# Designing a nanobody against a Hymenobacter helix-turn-helix protein

Our target is a helix-turn-helix domain-containing protein from Hymenobacter, or possibly one domain of it.

Here is its sequence: MPEIASEISKQRLRLGLTQQETADLSNVSVRLLRELEAGRANPGLRQLKKIADTLNLTLLLVPKTDEATGS

And here is our starting nanobody: QVQLVESGGGLVQAGGSLRLSCAASGFTDNIALMRWYRQAPGKEREWVAAINVIRGSTYYADSVKGRFTISRDNAKNTVYLQMNSLKPEDTAVYYCNVYQRLRSGTFASYWGQGTQVTVSA

Predicted complex (target, then binder):
């Protein structure tokens, strides 16, 4: 998921965390995190949630809308 | 109220050593990482080293590996950065940082005031 991979990488860098620190705090392998950020991994939802929690990200399911949003 | 106080900075000749300390107060048992950053004049703040407070794992930037050692004194809630074989390129203000897990599950980041390290040729 390129969008998820990009958001994970951007947030991690914004927080000033290395991949090693993030994987350690998330209790996932650094290899998994590296592959996820490269767009090559398909982690389980629990692993993704652990990474997201470390990075202050909330995983949400948002209904699609038919209405255009204006600025 | 949380506080981070760095100390141990100073002037040293190239090849010399310094030991920085960061004393953390007002934090509960939920500190996750204690980290060191540095910022040289005109440059962006750069990550240097970190220790996972619970597991004891340590991590270093490539530019300092083999020269710097991060360690922790659990009894004092203090982290240290032993800096050996110092180079003029290590000249910077060194900042301590705490990455803390809050009760809500969200993390918060806290910064110290910084301590100046100057390495003369």
């Amino acid at each position: 998921m390129p969008e998820i991979a990009s958001e994970i990488s951007k947030q991690r860098l914004r927080l000033g965390l290395t991949q090693q620190e993030t994987a350690d705090l998330s209790n996932v392998s650094v290899r998994l995190l590296r592959e996820l950020e490269a767009g090559r991994a398909n982690p389980g939802l629990r692993q993704l949630k652990k990474i997201a929690d470390t990075l202050n990200l909330t995983l949400l399911l948002v209904p699609k809308t038919d209405e255009a949003t204006g600025s | 109220q949380v506080q981070l106080v760095e100390s141990g900075g100073g002037l040293v000749q190239a090849g010399g050593s310094l030991r920085l300390s960061c004393a953390a107060s007002g934090f509960t048992d939920n500190i996750a990482l204690m980290r060191w950053y540095r910022q040289a004049p005109g440059k962006e703040r750069e990550w240097v080293a970190a220790i996972n407070v619970i597991r004891g794992s340590t991590y270093y930037a490539d530019s300092v590996k083999g020269r710097f050692t991060i360690s922790r004194d659990n009894a004092k809630n203090t982290v240290y950065l032993q800096m050996n074989s110092l180079k003029p390129e290590d000249t910077a203000v060194y900042y301590c940082n705490v990455y803390q897990r809050l009760r809500s599950g969200t993390f918060a980041s806290y910064w110290g005031q910084g301590t100046q390290v100057t390495v003369s040729a």

We number each chain sequentially, without an antibody scheme. The site on the target includes Leu15, Gln20, Glu21, Asp24, Leu25, Asp53 and Thr54 in helices, and Gly16, Leu17, Thr18, Asn27 and Asn56 in loops. The nanobody's CDR1 and CDR2 loops face the acidic stretch around Glu21 and Asp24, while CDR3 reaches from Leu17 toward Asn56.

All structures here are predicted, and every binding outcome is computed from them rather than measured. Each mutant is made from the best nanobody so far, which we call the current lead.

## 1. Positions 33, 52 and 107

We change leucine 33 to serine, asparagine 52 to arginine and phenylalanine 107 to asparagine. Leu33 rests on the target's Glu21 and Leu25, Asn52 hydrogen-bonds to its Asp24, and Phe107 contacts its Thr54 and Asn56. Within the binder, these changes sharply decrease predicted affinity. No reliable pose emerges, so lost hydrophobic packing is only a possible explanation.

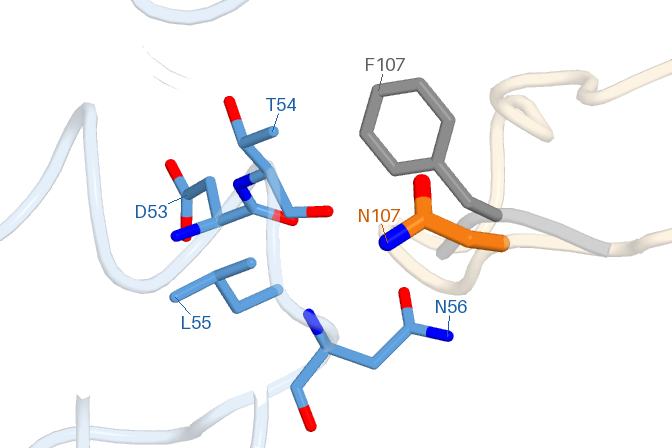
Phenylalanine 107 to asparagine is overlaid on the lead's pose, with the old side chain gray, the new one orange, and target Asp53, Thr54, Leu55 and Asn56 blue. Here and below, any dashes link polar atoms that lie close in one sampled model; only those that persist from model to model count as bonds in the text.

## 2. Position 105

Next comes glycine 105 to tyrosine, at a CDR3 position that just grazes target Asp53. Of the two, the current lead and this mutant, the better predicted binder is the lead. The mutant's placement is uncertain, and the contacts offer no explanation.

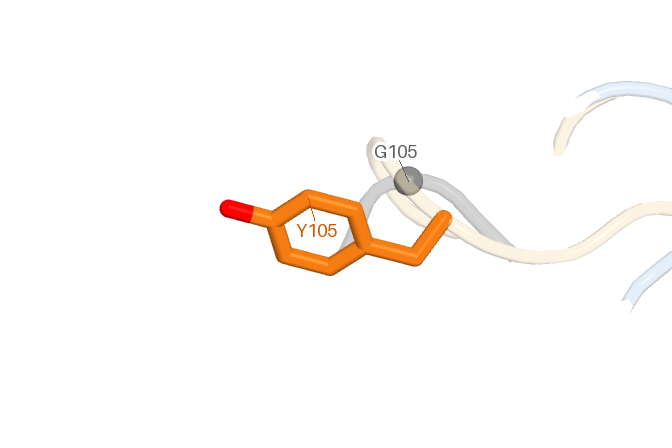
Glycine 105 to tyrosine is shown, with no target residue near enough to draw.

## 3. Positions 57 and 106

Now take serine 57 to valine with threonine 106 to glycine. The serine hydrogen-bonds to target Asp24, and the threonine leans on target Asn56. Modeling suggests that the binder loses much of its affinity. It finds no convincing pose, perhaps because valine lacks a hydroxyl or because glycine loosens CDR3.

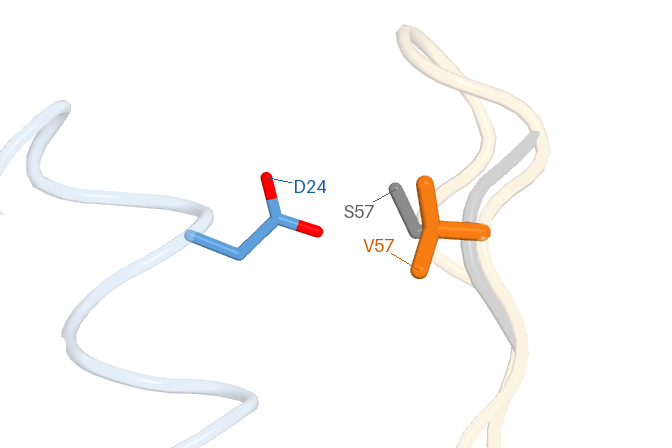
Serine 57 to valine is overlaid on the lead's pose beside target Asp24.

## 4. Positions 35 and 99

Here we have arginine 35 to glutamate and tyrosine 99 to leucine. Arg35 bonds to the target's Gly16 backbone and lies against its Glu21; Tyr99 covers its Leu17 and Leu25 and bonds to its Thr54 backbone. The pair makes predicted binding far weaker. We have no trustworthy pose, but glutamate could repel Glu21, and leucine offers less surface than a ring.

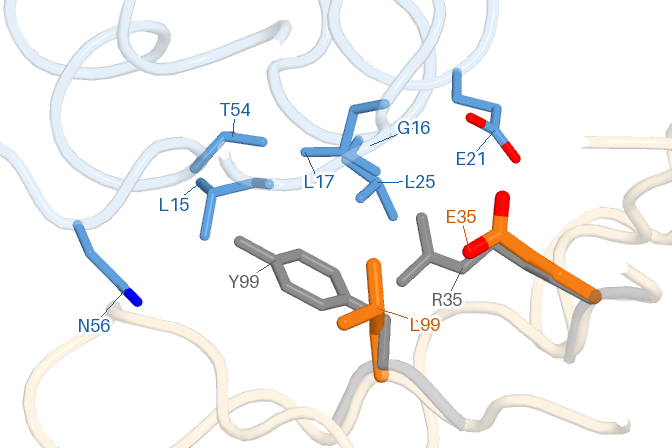
Tyrosine 99 to leucine and arginine 35 to glutamate are overlaid on the lead's pose near target Gly16, Leu17, Glu21 and Thr54.

## 5. Positions 35 and 57

This mutant takes arginine 35 to methionine and serine 57 to asparagine, replacing the hydrogen-bond partners of target Gly16 and Asp24. These changes greatly decrease the binder's computed affinity and leave its position unresolved. Methionine cannot donate arginine's hydrogen bond, though the longer side chain at 57 may also matter.

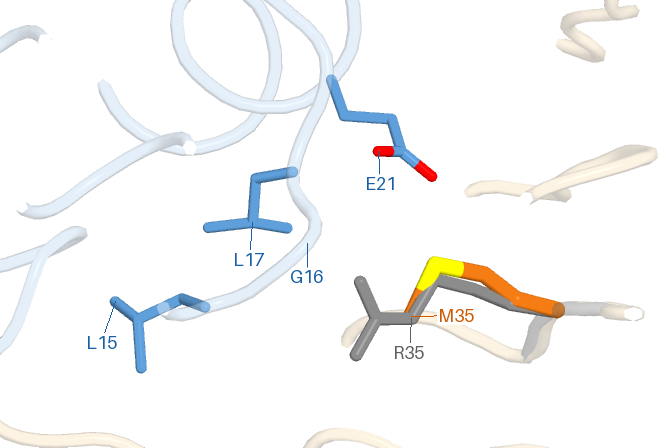
Arginine 35 to methionine is overlaid on the lead's pose near target Leu15, Gly16, Leu17 and Glu21.

## 6. Positions 33, 52 and 59

We try leucine 33 to alanine, asparagine 52 to tyrosine and tyrosine 59 to tryptophan. The original residues line the target helix carrying Gln20, Glu21, Asp24 and Leu25. Between lead and mutant, the prediction favors the lead by far. No clear pose forms; larger rings may crowd Asp24 while alanine leaves a gap.

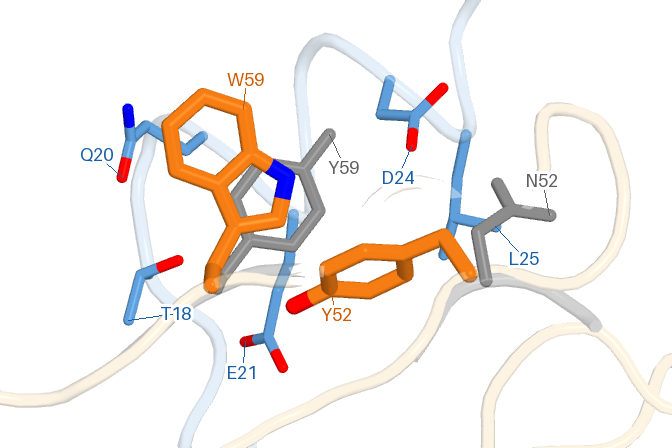
Tyrosine 59 to tryptophan and asparagine 52 to tyrosine are overlaid on the lead's pose near target Gln20, Glu21 and Asp24.

## 7. Position 57

What about serine 57 to proline alone, at that hydrogen bond to target Asp24? Modeling suggests a large loss of affinity, with no dependable pose. Proline removes the hydroxyl and constrains the backbone, and either could disturb CDR2.

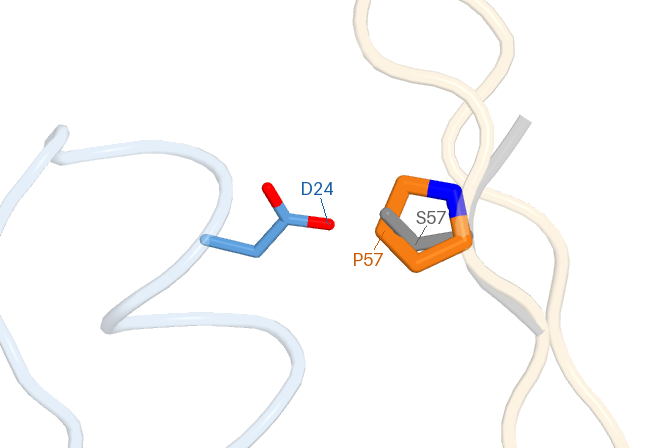
Serine 57 to proline is overlaid on the lead's pose beside target Asp24.

## 8. Positions 59 and 105

We combine tyrosine 59 to histidine with glycine 105 to tyrosine. Tyr59 contacts target Gln20 and hydrogen-bonds to Asp24, while Gly105 hardly reaches target Asp53. Together they make predicted binding stronger, and this mutant becomes the current lead.

His59 keeps the old contacts, and Tyr105 meets target Asn56 through packing and a backbone hydrogen bond. Binder Trp47 and Tyr60 now engage Gln20, and binder Arg101 bonds to Asn56. In exchange, binder Tyr37 releases target Gly16, and Tyr99 releases target Leu25 and Thr54. Since Tyr105 alone is unfavorable, the gain probably comes from His59 or from the combination.

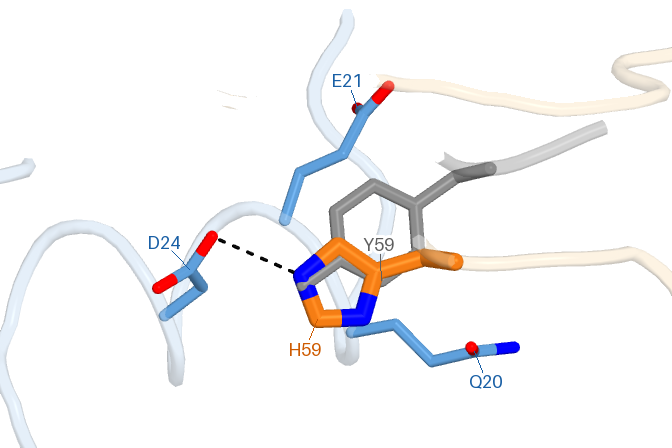
Tyrosine 59 to histidine is shown with target Gln20, Glu21 and Asp24.

## 9. Positions 105 and 107

From there, we change tyrosine 105 to phenylalanine and phenylalanine 107 to alanine. Both old residues touch target Asn56, and Phe107 also meets target Leu15. Within the binder, these changes strongly decrease predicted affinity. The pose is uncertain; losing the ring at 107 is a plausible cause, but we cannot separate the two substitutions.

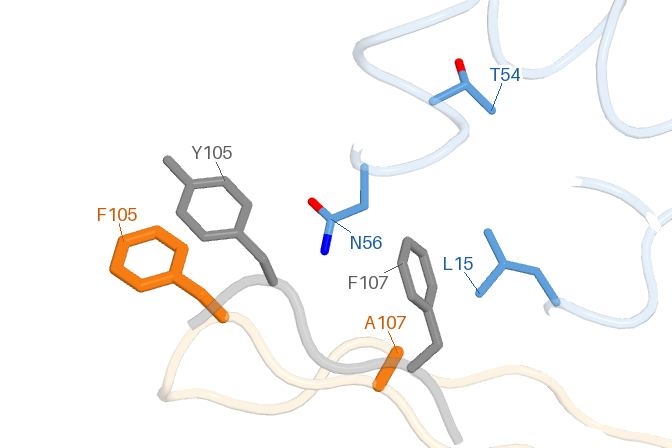
Phenylalanine 107 to alanine and tyrosine 105 to phenylalanine are overlaid on the lead's pose near target Leu15, Thr54 and Asn56.

## 10. Position 99

Consider tyrosine 99 to phenylalanine, where the ring sits against target Leu17. Of the two designs, the better predicted binder is the mutant, so we carry it forward. Phe99 keeps the same contact. The hydroxyl has no bond to the target in the preceding lead, so removing it may spare the cost of burying a polar group.

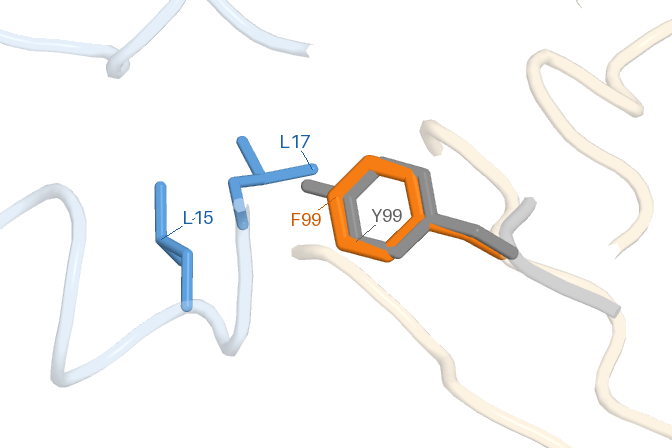
Tyrosine 99 to phenylalanine is shown with target Leu15 and Leu17.

## 11. Positions 32, 99 and 105

Now we change alanine 32 to leucine, phenylalanine 99 to isoleucine and tyrosine 105 to arginine. On the target, the old residues respectively brush Leu25, cover Leu17 and engage Asn56. Modeling suggests that affinity falls steeply, with no settled pose. Removing aromatic rings from CDR3 may undermine its packing.

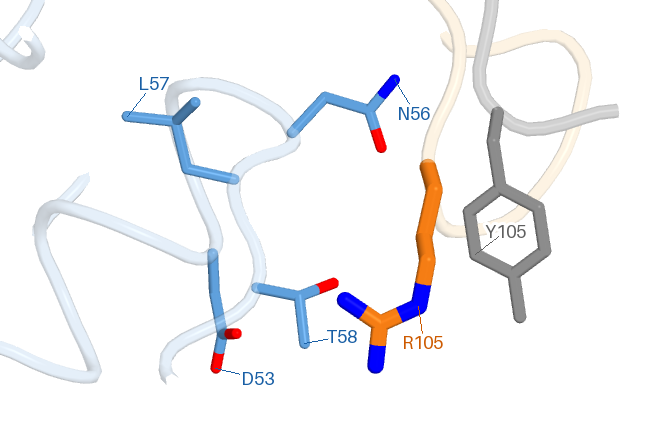
Tyrosine 105 to arginine is shown with target Asp53, Asn56, Leu57 and Thr58.

## 12. Positions 50 and 52

In CDR2, we take alanine 50 to valine and asparagine 52 to leucine. Ala50 sits against target Glu21, and Asn52 bonds to target Asp24. The substitutions make predicted binding much weaker. Lacking a reliable pose, we can only suspect that valine crowds Glu21 or that leucine deprives Asp24 of a polar partner.

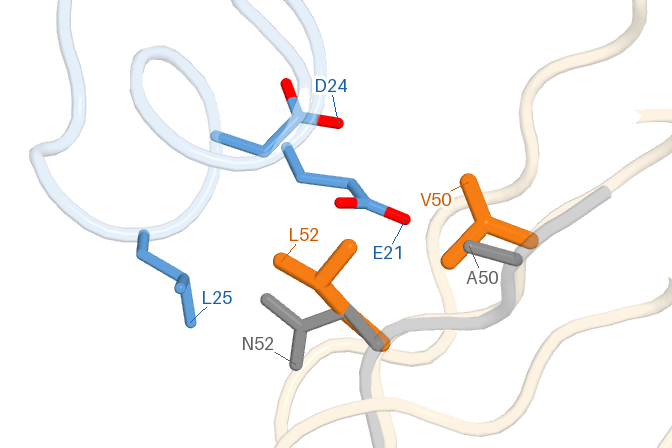
Asparagine 52 to leucine and alanine 50 to valine are shown with target Glu21, Asp24 and Leu25.

## 13. Positions 55 and 59

Next are arginine 55 to glycine and histidine 59 to phenylalanine. Arg55 forms a salt bridge with the target's Asp24 and bonds to its Asn27; His59 touches its Gln20 and bonds to Asp24. These changes greatly decrease the binder's expected affinity. The model cannot place it securely, perhaps because neither replacement has a side chain that can bond to the carboxylate.

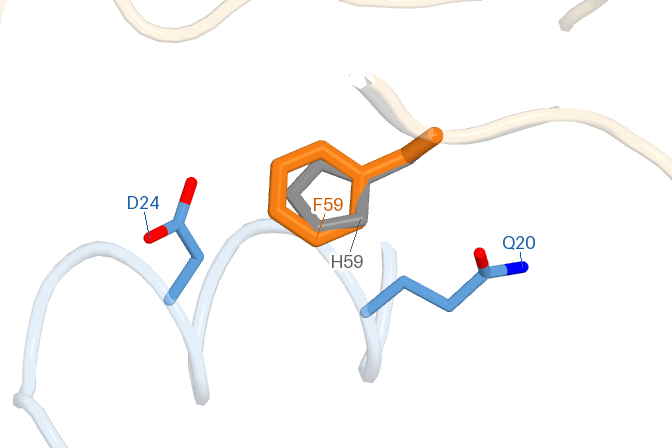
Histidine 59 to phenylalanine is overlaid on the lead's pose near target Gln20 and Asp24.

## 14. Positions 55 and 57

We change arginine 55 to glutamine and serine 57 to asparagine, again replacing partners of target Asp24. Of the two designs, the current lead is by far the better predicted binder. The mutant has no clear pose. Both replacements are polar, which suggests that charge or precise reach matters too.

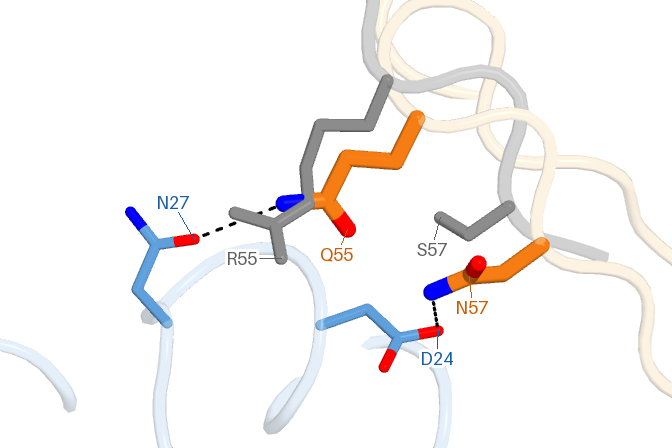
Arginine 55 to glutamine and serine 57 to asparagine are shown with target Asp24 and Asn27.

## 15. Positions 32, 55 and 107

This mutant combines alanine 32 to leucine, arginine 55 to lysine and phenylalanine 107 to tyrosine. Ala32 grazes target Leu25, Arg55 engages target Asp24 and Asn27, and Phe107 lies against target Leu15, Leu55 and Asn56. Modeling suggests that the binder gains affinity, giving us a new lead.

Leu32 remains peripheral. Lys55 keeps arginine's interactions, and also packs against Asp24 and bonds to its backbone. Tyr107 gives up Leu55 but bonds to the target's Thr54 backbone, while binder Arg101 loses a bond to target Asp53. The added bonds may explain the gain, though no substitution is isolated.

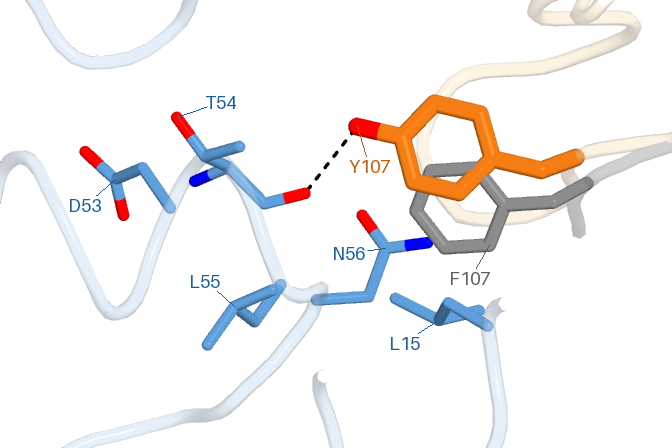
Phenylalanine 107 to tyrosine is shown with target Leu15, Thr54, Leu55 and Asn56.

## 16. Positions 55 and 106

We now try lysine 55 to arginine with threonine 106 to serine. Lys55 holds target Asp24 and Asn27, while Thr106 only skims target Asn56. The pair makes predicted binding about the same, and we keep the current lead. Arg55 retains just the salt bridge and Ser106 stays marginal, so positive charge may be what counts at 55.

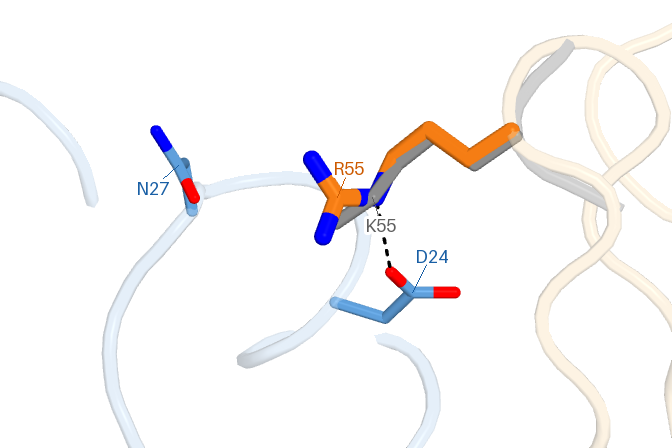
Lysine 55 to arginine is shown with target Asp24 and Asn27.

## 17. Position 33

Take leucine 33 to tyrosine, over target Glu21 and Leu25. Within the binder, this change sharply decreases predicted affinity. Tyr33 keeps those contacts and even bonds to target Asp24, but binder Trp47 and Ala50 lose their hold on Glu21. The bigger ring seems to cost its neighbors more than it adds.

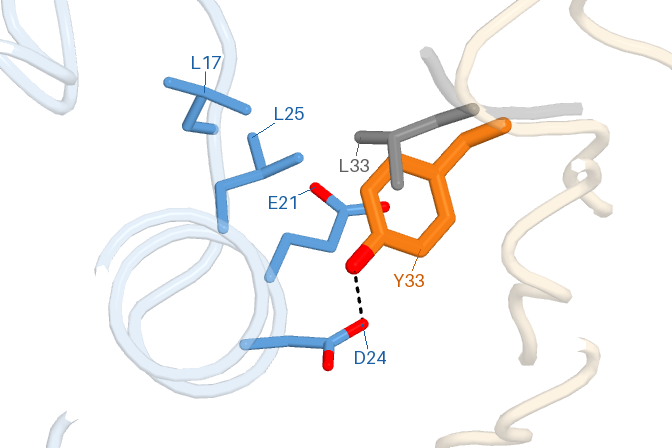
Leucine 33 to tyrosine is shown with target Leu17, Glu21, Asp24 and Leu25.

## 18. Position 57

We change serine 57 to threonine, at the hydrogen bond to target Asp24. Of the two designs, neither is clearly the better predicted binder, so serine stays. Threonine preserves the bond, probably because it offers a hydroxyl at the same reach, unlike valine, asparagine or proline.

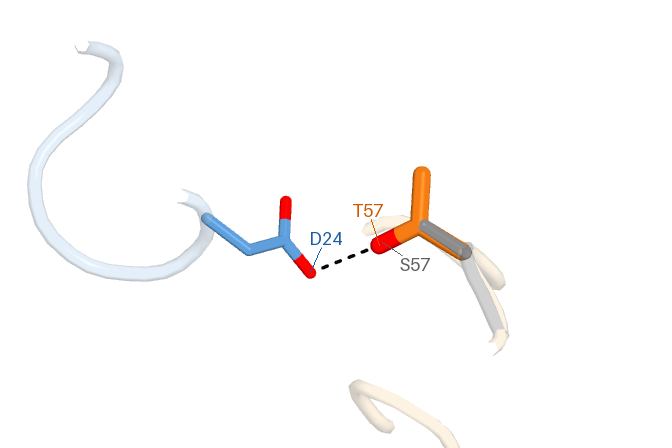
Serine 57 to threonine is shown with target Asp24.

## What this target wants

The best design overall is mutant 15, predicted to bind far better than the start, in a confidently modeled pose. It carries Leu32, Lys55, His59, Phe99, Tyr105 and Tyr107.

Here is its sequence: QVQLVESGGGLVQAGGSLRLSCAASGFTDNILLMRWYRQAPGKEREWVAAINVIKGSTHYADSVKGRFTISRDNAKNTVYLQMNSLKPEDTAVYYCNVFQRLRSYTYASYWGQGTQVTVSA

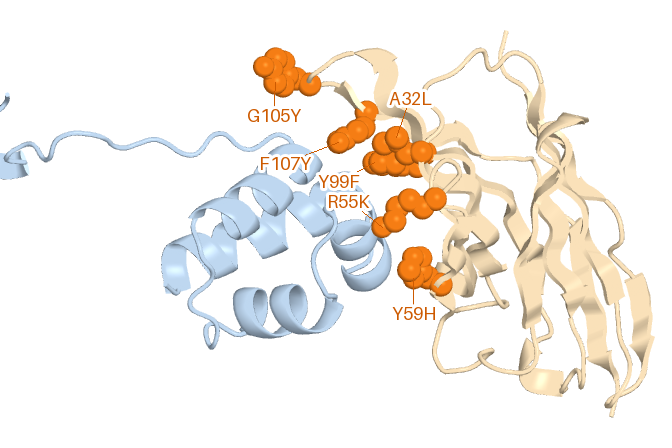
The final complex shows the target in pale blue and the binder in pale orange, with side chains that differ from the start as orange spheres.

The predictions favor surrounding target Asp24 with well-fitted polar groups from CDR2: asparagine at 52, a positive charge at 55, a small hydroxyl side chain at 57 and histidine at 59. Around target Glu21, they favor keeping the binder's Leu33, Trp47 and small Ala50, along with Arg35, which forms a salt bridge there and bonds to the target's Gly16 backbone.

In CDR3 they favor aromatic rings, with Phe99 on target Leu17 and Tyr107 against target Leu15, Thr54 and Asn56. Leu32 and Tyr105 are not among the main final contacts, and neither shows a benefit on its own.

The predictions argue against removing Asp24's partners, stripping the CDR3 rings, or adding bulk or negative charge beside Glu21, although much of that evidence comes from combined substitutions. At the established contacts, they favor modest changes that preserve the existing chemistry.